The starting design was an antibody Fv set against a largely helical patch of a helix-turn-helix domain protein from Clostridium.

Target sequence: MEVYERLKDLRKNVLKLNQEEFSKNIGLSRSNIANIEVGRINLTDRVISDICKEFNVNENWLRTGDGDMFNASFKSDDSFIKNVFTVLEQLSNEEWALLKKIVDKLK

Starting design: VH: EVQLVESGAEVKKPGSSVKVSCKASGYTFESGDIHWVRQAPGQGLEWMGGINPVMGTTYYAQKFQGRVTITADESTSTAYMELSSLRSEDTAVYYCARVDDDKLFAMGVWGQGTTVTVSS VL: QSALTQPASVSGSLGQSVTISCTGTSSDVERLYFVSWYQQHPGKAPNLMIYEDERASGVSNRFSGSKSGNTASLTISGLQAEDEADYYCSSEAEVNVLVFGGGTKLTVL

In silico complex, binder last:
């Protein structure tokens, strides 16, 4: 499977975006996306980087088809994540019960 | 129901300009490009250019580069085509058409056509 | 030359099939991109019939499109009187540059 075929599958079948919506998110024209998806215009390193940043796509997967399609499901800042875990480790039983209620409500 | 309604017929003198309007209704104006296609009497279809109405990006056939200006007004859901320095060979029916989603240059909705007659 | 070549006319009898060709004529054209087919009755605007091999909404399954290399084909089976019209192909000759074929008049005998 070519890189431009993986891109079309990602856009259409996974992200469920039409070409106009997809192109707006990465600053390209609809015509450029259409021509990239048929292999007429090359999918450049810059465009690959923009797609991966915008949609949290694994760059190695997009380029080669190997590995997971997406990176981890959330942006992580090492210091922020460490602070979150530190707070979680310090919660009382009552605080854990409240947190579970909040998480269940957000689901 | 998606519709494109064009402005009325025009009679023009050589050297003047014409501006044809194309008003969209029954769909989100931002969802597709508007293209302009003309047809001289007894002749085939000829693509003139198009516009993405959100980005304002325009595309022109080389033949018309410098004479045609395509614009869009989102607030009125209307596209315009202006052709300058008119000649007798510009006598034609001028169509606007909307491109379907995910189908580049596939014009699924057409205006009724505007007859422009250029005569001395 | 970047024009698309269509036969000027084709004919077929009621109930038979016809095929209309659309061929790129430039020495630089190795394949056609984003091919569409339009039907036009006299005095009317064109009507989209086929995009690539997909029928437009409401178009009879008697119409089919195919493409190979620099040639696209429209096939109409089970010809009916109302199929008598002009037929145009279009393609993106260069990125963001559309061209139409010269048109084909279909006569139903």
């Amino acid at each position: 499977m070519e890189v431009y075929e993986r891109l079309k599958d990602l856009r259409k079948n996974v992200l469920k975006l039409n070409q106009e919506e997809f192109s707006k998110n990465i600053g390209l024209s609809r015509s450029n996306i259409a021509n990239i998806e048929v292999g007429r215009i090359n999918l450049t390193d810059r465009v690959i980087s923009d797609i991966c940043k915008e949609f949290n796509v694994n760059e190695n997967w997009l380029r080669t088809g190997d590995g997971d399609m997406f990176n981890a499901s959330f942006k992580s800042d090492d210091s922020f994540i460490k602070n979150v875990f530190t707070v979680l480790e310090q919660l009382s039983n009552e605080e854990w019960a409240l947190l579970k209620k909040i998480v269940d409500k957000l689901k | 129901e998606v519709q494109l309604v064009e402005s009325g017929a025009e009679v023009k003198k050589p050297g003047s300009s014409v501006k044809v309007s194309c008003k969209a209704s029954g769909y989100t104006f931002e969802s597709g490009d508007i293209h302009w296609v003309r047809q001289a009497p007894g002749q085939g279809l000829e693509w003139m250019g198009g516009i993405n109405p959100v980005m304002g990006t325009t595309y022109y056939a080389q033949k018309f580069q410098g004479r045609v200006t395509i614009t869009a007004d989102e607030s009125t859901s209307t596209a315009y085509m202006e052709l300058s320095s008119l000649r007798s060979e510009d006598t034609a029916v001028y169509y606007c058409a909307r491109v379907d989603d995910d189908k580049l240059f596939a014009m699924g909705v057409w205006g009724q056509g505007t007859t422009v007659t250029v005569s001395s | 030359q970047s024009a698309l070549t269509q036969p000027a006319s084709v004919s077929g009898s009621l109930g038979q099939s016809v095929t209309i060709s659309c061929t790129g004529t430039s020495s630089d054209v190795e394949r056609l991109y984003f091919v569409s087919w339009y039907q036009q009755h006299p005095g009317k605007a064109p009507n989209l019939m086929i995009y690539e091999d997909e029928r437009a909404s409401g178009v009879s399954n008697r119409f089919s499109g195919s493409k190979s290399g620099n040639t696209a084909s429209l096939t109409i089976s089970g010809l009916q009187a109302e199929d008598e019209a002009d037929y145009y192909c279009s393609s993106e000759a260069e990125v963001n540059v559309l061209v139409f074929g010269g048109g084909t008049k279909l006569t139903v005998l």

On the heavy side, CDR-H3 placed heavy D102 in a salt bridge with target R11 and heavy L104 against target S31 and A34, while heavy D33 and N52 lay near target E20. On the light side, CDR-L1 covered target V38, and CDR-L3 met target S31, N35, R40 and I41. Numbering is sequential along each chain, without an antibody scheme. All structures and outcomes here were computed, and none was tested in the laboratory. Each round was compared with its parent, the best design up to that point.

Round 1 combined heavy Y59L + light V95I. Heavy Y59 had grazed target S29, and light V95 had rested on target I41. The predicted effect was positive, and the variant became the parent. The leucine made no lasting contact, whereas the isoleucine spread across target N35, R40 and I41. Its extra carbon probably filled space there, although the replacements were not tested separately.

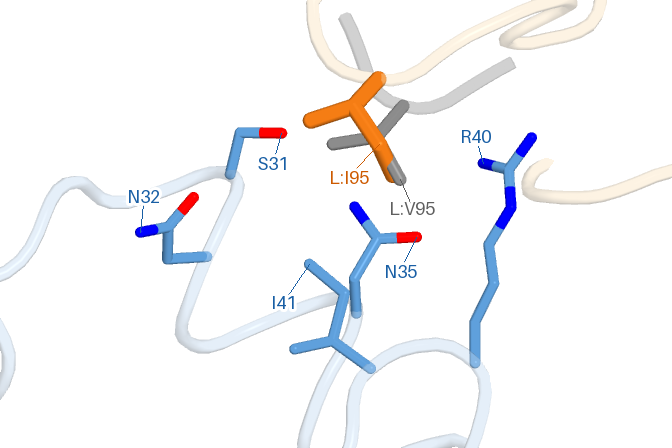
Light V95I is shown near target N35, R40 and I41, with the old side chain gray, the new one orange and target residues blue. Only one of the repeated predictions is pictured each time, with dashes for its possible hydrogen bonds; a bond that most other predictions lack is treated as absent in the text.

Round 2 tried heavy L104H + light F34Y + light I95W. The leucine had lain against target R30, S31 and A34, the phenylalanine against target A34, N35 and V38, and the isoleucine against target N35, R40 and I41. Predicted affinity decreased sharply, and the parent stayed. The variant could not be placed reliably, so crowding by the larger rings is only a possible cause.

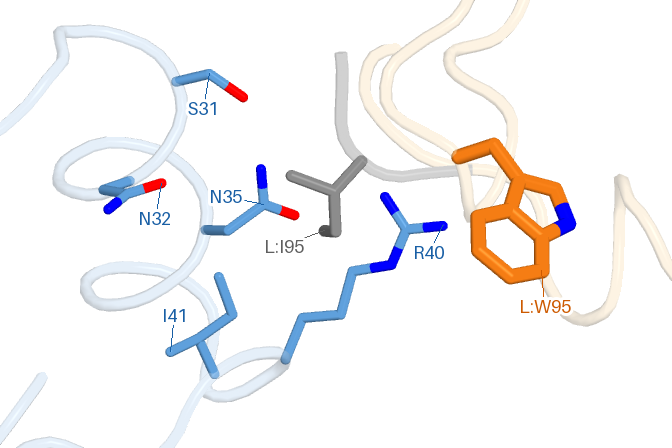
Light I95W is overlaid on the parent's pose beside target N35, R40 and I41.

Round 3 made light Y33W + light N96Q. The CDR-L1 tyrosine had covered target V38 and R40, and the CDR-L3 asparagine had hydrogen-bonded to target S31. The pair was predicted to be advantageous and was carried forward. Tryptophan kept the same partners, while glutamine touched target S31 without the hydrogen bond. A broader ring may have covered the valine and the arginine's aliphatic stem more fully.

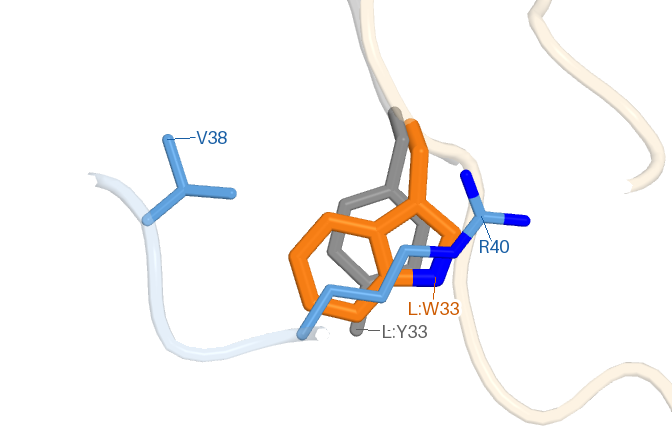
Light Y33W is shown with target V38 and R40.

Round 4 introduced heavy L104N + light E92D + light A93S + light E94D. Heavy L104 had contacted target S31 and A34. Light E92 had hydrogen-bonded to target S31 and N35 and formed a salt bridge with target R40, which the backbones of light E92 and A93 also held and light E94 brushed. The variant scored far below the parent and was dropped. No dependable pose emerged. Aspartate may have been too short to replace light E92, or asparagine too polar to replace the leucine.

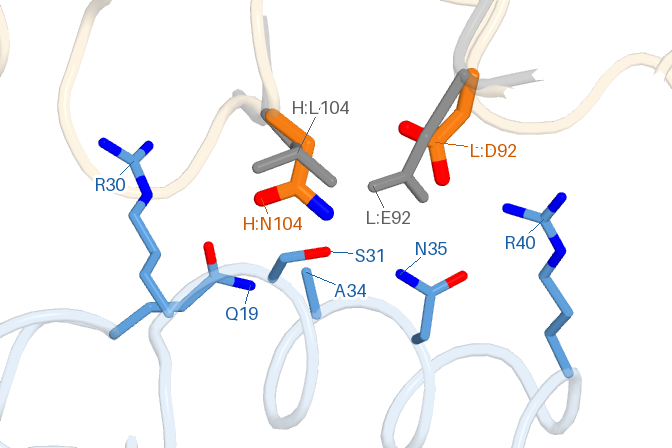
Light E92D and heavy L104N are overlaid on the parent's pose near target S31, A34, N35 and R40.

Round 5 brought heavy T57E + heavy L104P + light W33Y + light Q96N, restoring the original residues at both light positions. Heavy T57 had had no stable partner, heavy L104 had touched target S31 and A34, light W33 target V38 and R40, and light Q96 target S31. The set was predicted to improve binding and became the parent.

The tyrosine kept the ring contacts, and the asparagine regained its hydrogen bond. However, the glutamate found no partner, the proline only skimmed target Q19, R30 and A34, and hydrogen bonds were lost from heavy D100 to target R30 and from light E92 to target S31 and N35. The contacts do not explain the gain. Proline restricts the backbone and may have steadied CDR-H3.

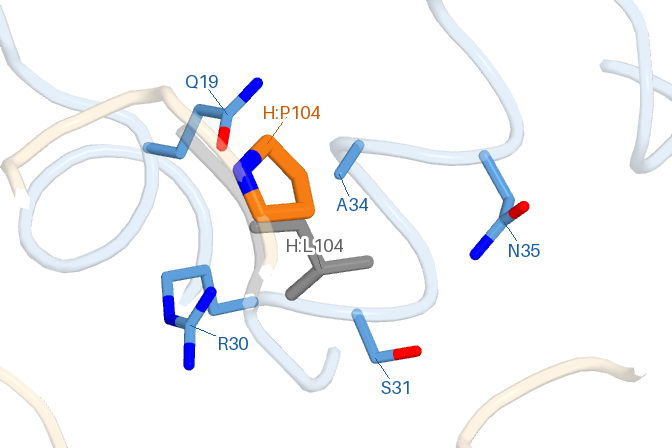
Heavy L104P is shown among target Q19, R30, S31 and A34.

Round 6 tested heavy N52D + heavy P104D + light Y33F + light F34R. Heavy N52 had hydrogen-bonded to target E20, the proline had made only glancing contact, and the light rings had together covered target A34, N35, V38 and R40. The combination was predicted to be severely damaging and was discarded.

Heavy D104 gained a salt bridge with target R30, light R34 hydrogen-bonded to target A34 and N35, and light F33 kept its packing. Yet heavy D52 now lay near target E20 and light R34 near target R40, both pairings of like charge. Heavy D102 and light E92 also lost backbone-mediated hydrogen bonds. Repulsion and disturbed anchors plausibly outweighed the new bonds.

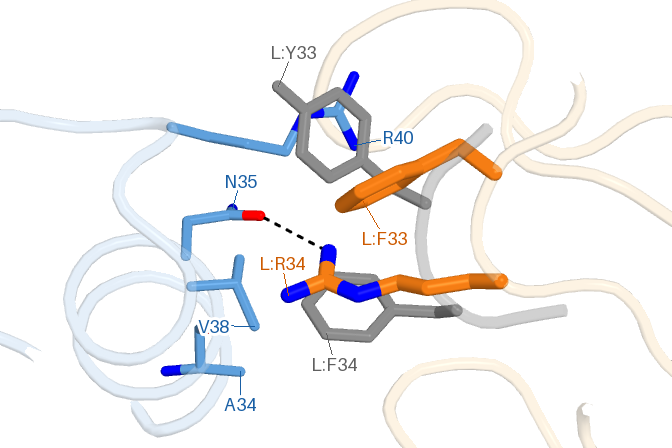
Light F34R and light Y33F appear with target A34, N35, V38 and R40.

Round 7 paired light Y33L + light N96D, changing the ring over target V38 and R40 and the amide bonded to target S31. The predicted effect was strongly negative, leaving the parent in place. Without a trustworthy pose, the cause is uncertain: leucine lacks a flat aromatic face, and aspartate added charge to an already acidic loop.

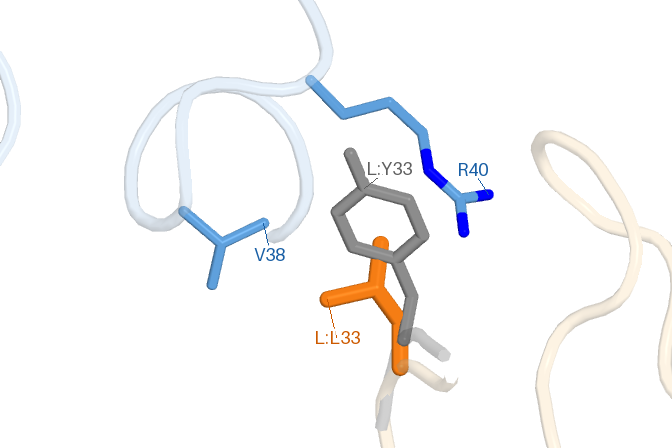
Light Y33L is drawn beside target V38 and R40.

Round 8 made heavy D33E + light R31Q + light F34E. In this parent, heavy D33 had formed a salt bridge with target R30, light R31 had grazed target V38, and light F34 had covered target A34, N35 and V38. Predicted affinity decreased greatly, and nothing was kept. The binding position was unresolved. A carboxylate would poorly suit alanine and valine neighbours, making light F34E a reasonable suspect.

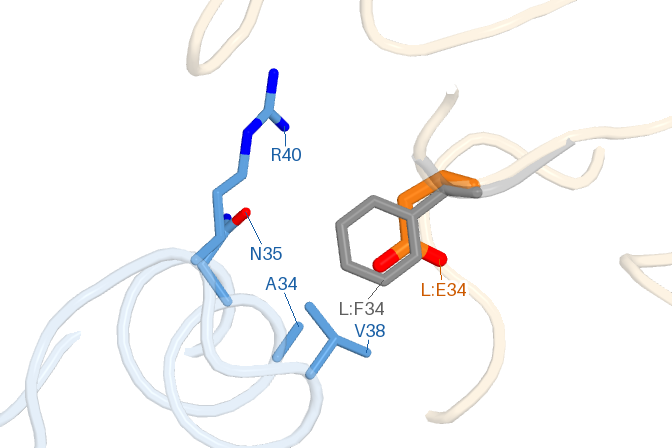
Light F34E is overlaid on the parent's pose near target A34, N35 and V38.

Round 9 tried heavy D101F + heavy D102E + light I95Y. Heavy D101 had brushed target N18, and light I95 had rested on target R40 and I41. Heavy D102 had paired with target R11, lain against target N18 and Q19, and hydrogen-bonded to the latter's backbone. The variant scored far below the parent and was set aside. No reliable complex was obtained. The longer acid may have upset a precise geometry, or the rings may not have fitted.

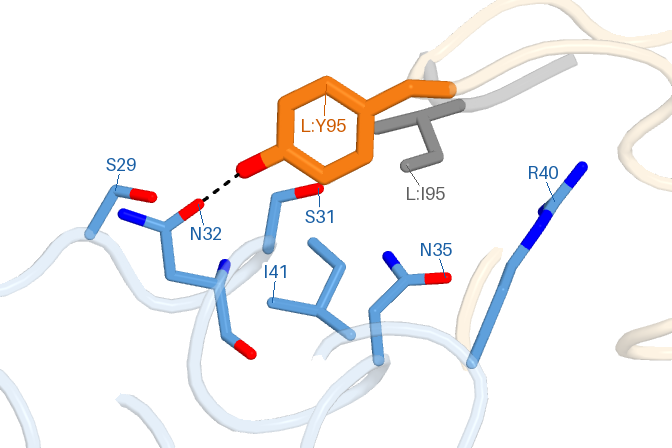
Light I95Y is shown with target S31, N35, R40 and I41.

Round 10 combined heavy D102N + light Y33Q, replacing the acid paired with target R11 and the ring over target V38 and R40. This was predicted to impair binding severely, so the parent remained. New contacts could not be assigned, but neutral amides would be expected to replace neither a salt bridge nor aromatic packing.

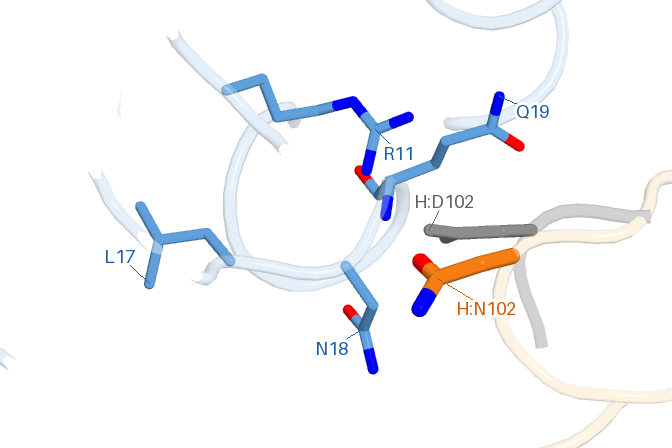
Heavy D102N is overlaid on the parent's pose beside target R11, N18 and Q19.

Round 11 introduced heavy D33E + heavy V54G + light A93I. The CDR-H1 aspartate had paired with target R30, the CDR-H2 valine had lacked a lasting contact, and the alanine's backbone had bonded to target R40. Predicted affinity increased, and this became the parent.

Both the salt bridge and the backbone bond survived, and the glycine just reached target K24. Nearby, the backbone of heavy G32 gained a hydrogen bond to target E20, and heavy M55 settled against target E20 and K24. Glycine's flexibility or glutamate's reach may have let these loops sit closer. Heavy D33E was evidently acceptable here, which suggests its companions caused the loss in round 8.

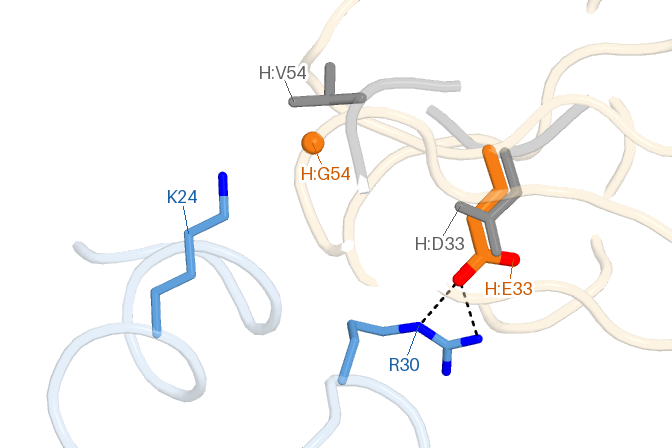
Heavy D33E and heavy V54G are shown with target K24 and R30.

Round 12 tested light R31T + light N96W. The arginine had skimmed target V38, and the asparagine had hydrogen-bonded to target S31. The pair was predicted to be highly damaging and was not retained. Threonine made no stable contact, and tryptophan leaned on the serine without bonding. Since glutamine had also given up that bond in a favorable round, bulk or the loss of the arginine seems a likelier cause than the missing bond alone.

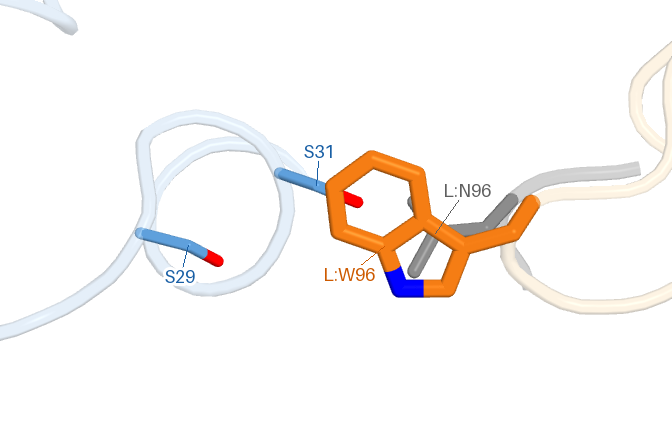
Light N96W appears beside target S29 and S31.

Round 13 made heavy F29S + heavy G32N + heavy M55Y + light I95V. Heavy F29 had had no regular target partner, heavy G32 had bonded to target E20, heavy M55 had touched target E20 and K24, and light I95 target R40 and I41. The variant scored below the parent, which was kept.

The serine stayed out of contact and the valine kept the same partners. The tyrosine moved to target G27, L28 and S29, and heavy positions 32 and 52 lost their bonds to target E20, although heavy S31 gained one. This rearrangement probably suited the target helix less well.

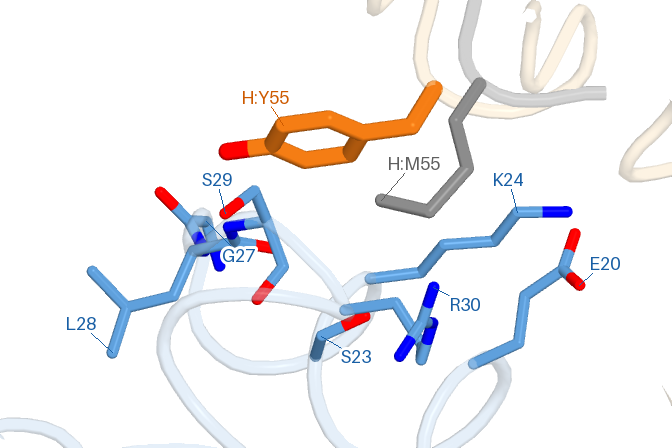
Heavy M55Y is drawn with target E20, K24, G27, L28 and S29.

Round 14 brought heavy G32Y + heavy D102N + heavy P104Q + light E94Q. The old heavy residues had engaged, respectively, target E20, the target R11, N18 and Q19 cluster, and target R30, while light E94 had brushed target R40. The predicted effect was negative, and the parent stood.

Heavy Q104 hydrogen-bonded to target R30 and S31, and light Q94 changed little. Heavy N102 kept its other contacts but lost the salt bridge, while heavy Y32 and M55 left target E20. Added hydrogen bonds apparently did not repay these losses.

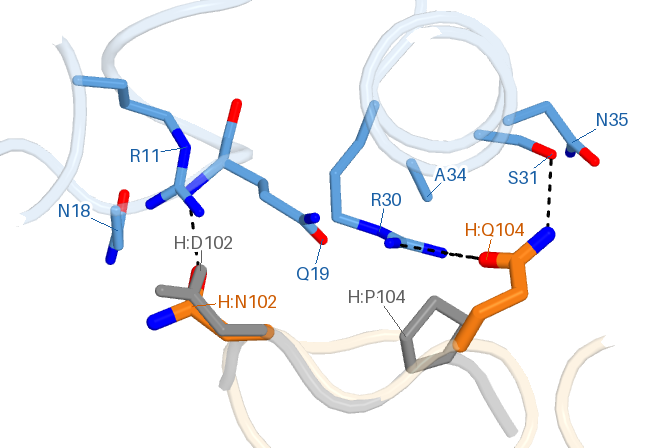
Heavy D102N and heavy P104Q appear with target R11, N18, Q19, R30 and S31.

Round 15 tried heavy E33D + heavy N52D + light I95V. The glutamate had paired with target R30, the asparagine had bonded to target E20, and the isoleucine had covered target R40 and I41. Predicted affinity decreased steeply, and the variant was dropped. Valine kept those partners, but both aspartates lay near target E20, the salt bridge disappeared, and heavy G32 and M55 lost hold of target E20. Charge repulsion is the likely explanation.

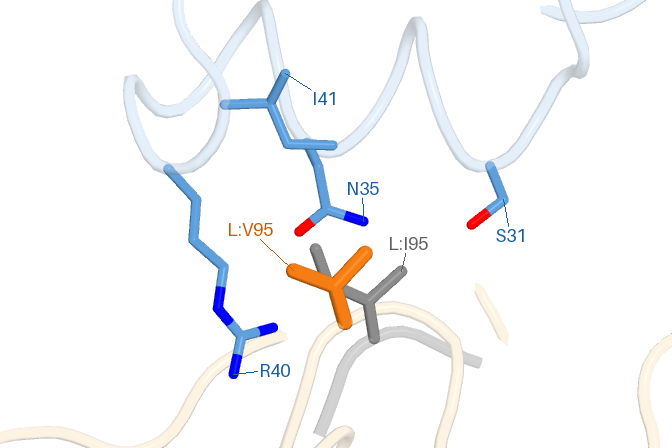
Light I95V is shown near target N35, R40 and I41.

Round 16 combined heavy G32N + heavy N52D + heavy E57T. The glycine and asparagine had hydrogen-bonded to target E20, and the glutamate had grazed target S29. The set was predicted to impair binding and was not adopted. None of the new residues held a lasting contact, and packing was lost between heavy M55 and target E20 and between heavy D102 and target Q19. Disengagement from this helix probably accounted for the decline.

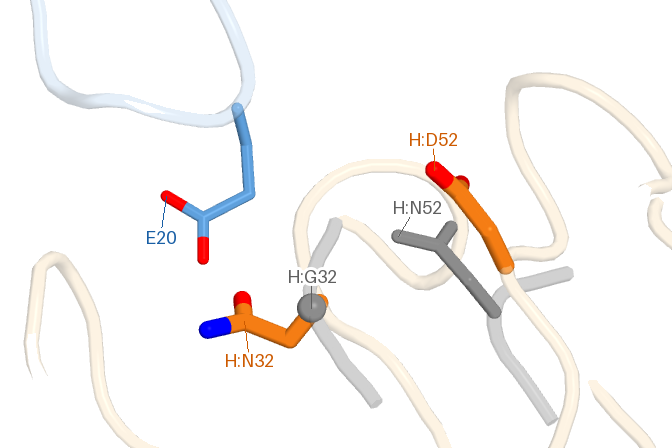
Heavy N52D and heavy G32N are drawn with target E20.

The best design overall came from round 11 and scored far above the start, with a confidently predicted interface. It carried heavy D33E + V54G + T57E + Y59L + L104P and light A93I + V95I.

Final design: VH: EVQLVESGAEVKKPGSSVKVSCKASGYTFESGEIHWVRQAPGQGLEWMGGINPGMGETLYAQKFQGRVTITADESTSTAYMELSSLRSEDTAVYYCARVDDDKPFAMGVWGQGTTVTVSS VL: QSALTQPASVSGSLGQSVTISCTGTSSDVERLYFVSWYQQHPGKAPNLMIYEDERASGVSNRFSGSKSGNTASLTISGLQAEDEADYYCSSEIEINVLVFGGGTKLTVL

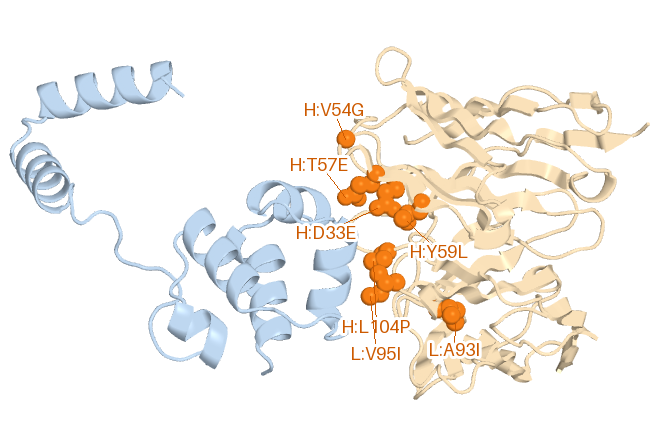
The whole final complex shows the target in pale blue, the binder in pale orange and side chains that differ from the start as orange spheres.

Because replacements came in groups, the preferences at single positions remain inferences. The predictions favored an acid facing each exposed arginine of the site: heavy D102 for target R11, heavy E33 for target R30 and light E92 for target R40. Around target E20 they favored neutral partners, namely the heavy G32 backbone, the heavy N52 amide and the flexible heavy M55. Target A34, V38, R40 and I41 were best covered by aromatic residues at light 33 and 34 and isoleucine at light 95, with a small amide at light 96 for target S31 and proline at heavy 104.

The predictions argued against an acid at heavy 52, either charge at light 34, large rings at light 95 or 96, a side chain at heavy 32, and any change in the length or charge of heavy D102. They also favored preserving the existing charge pairs and packing over adding polar contacts at heavy 104.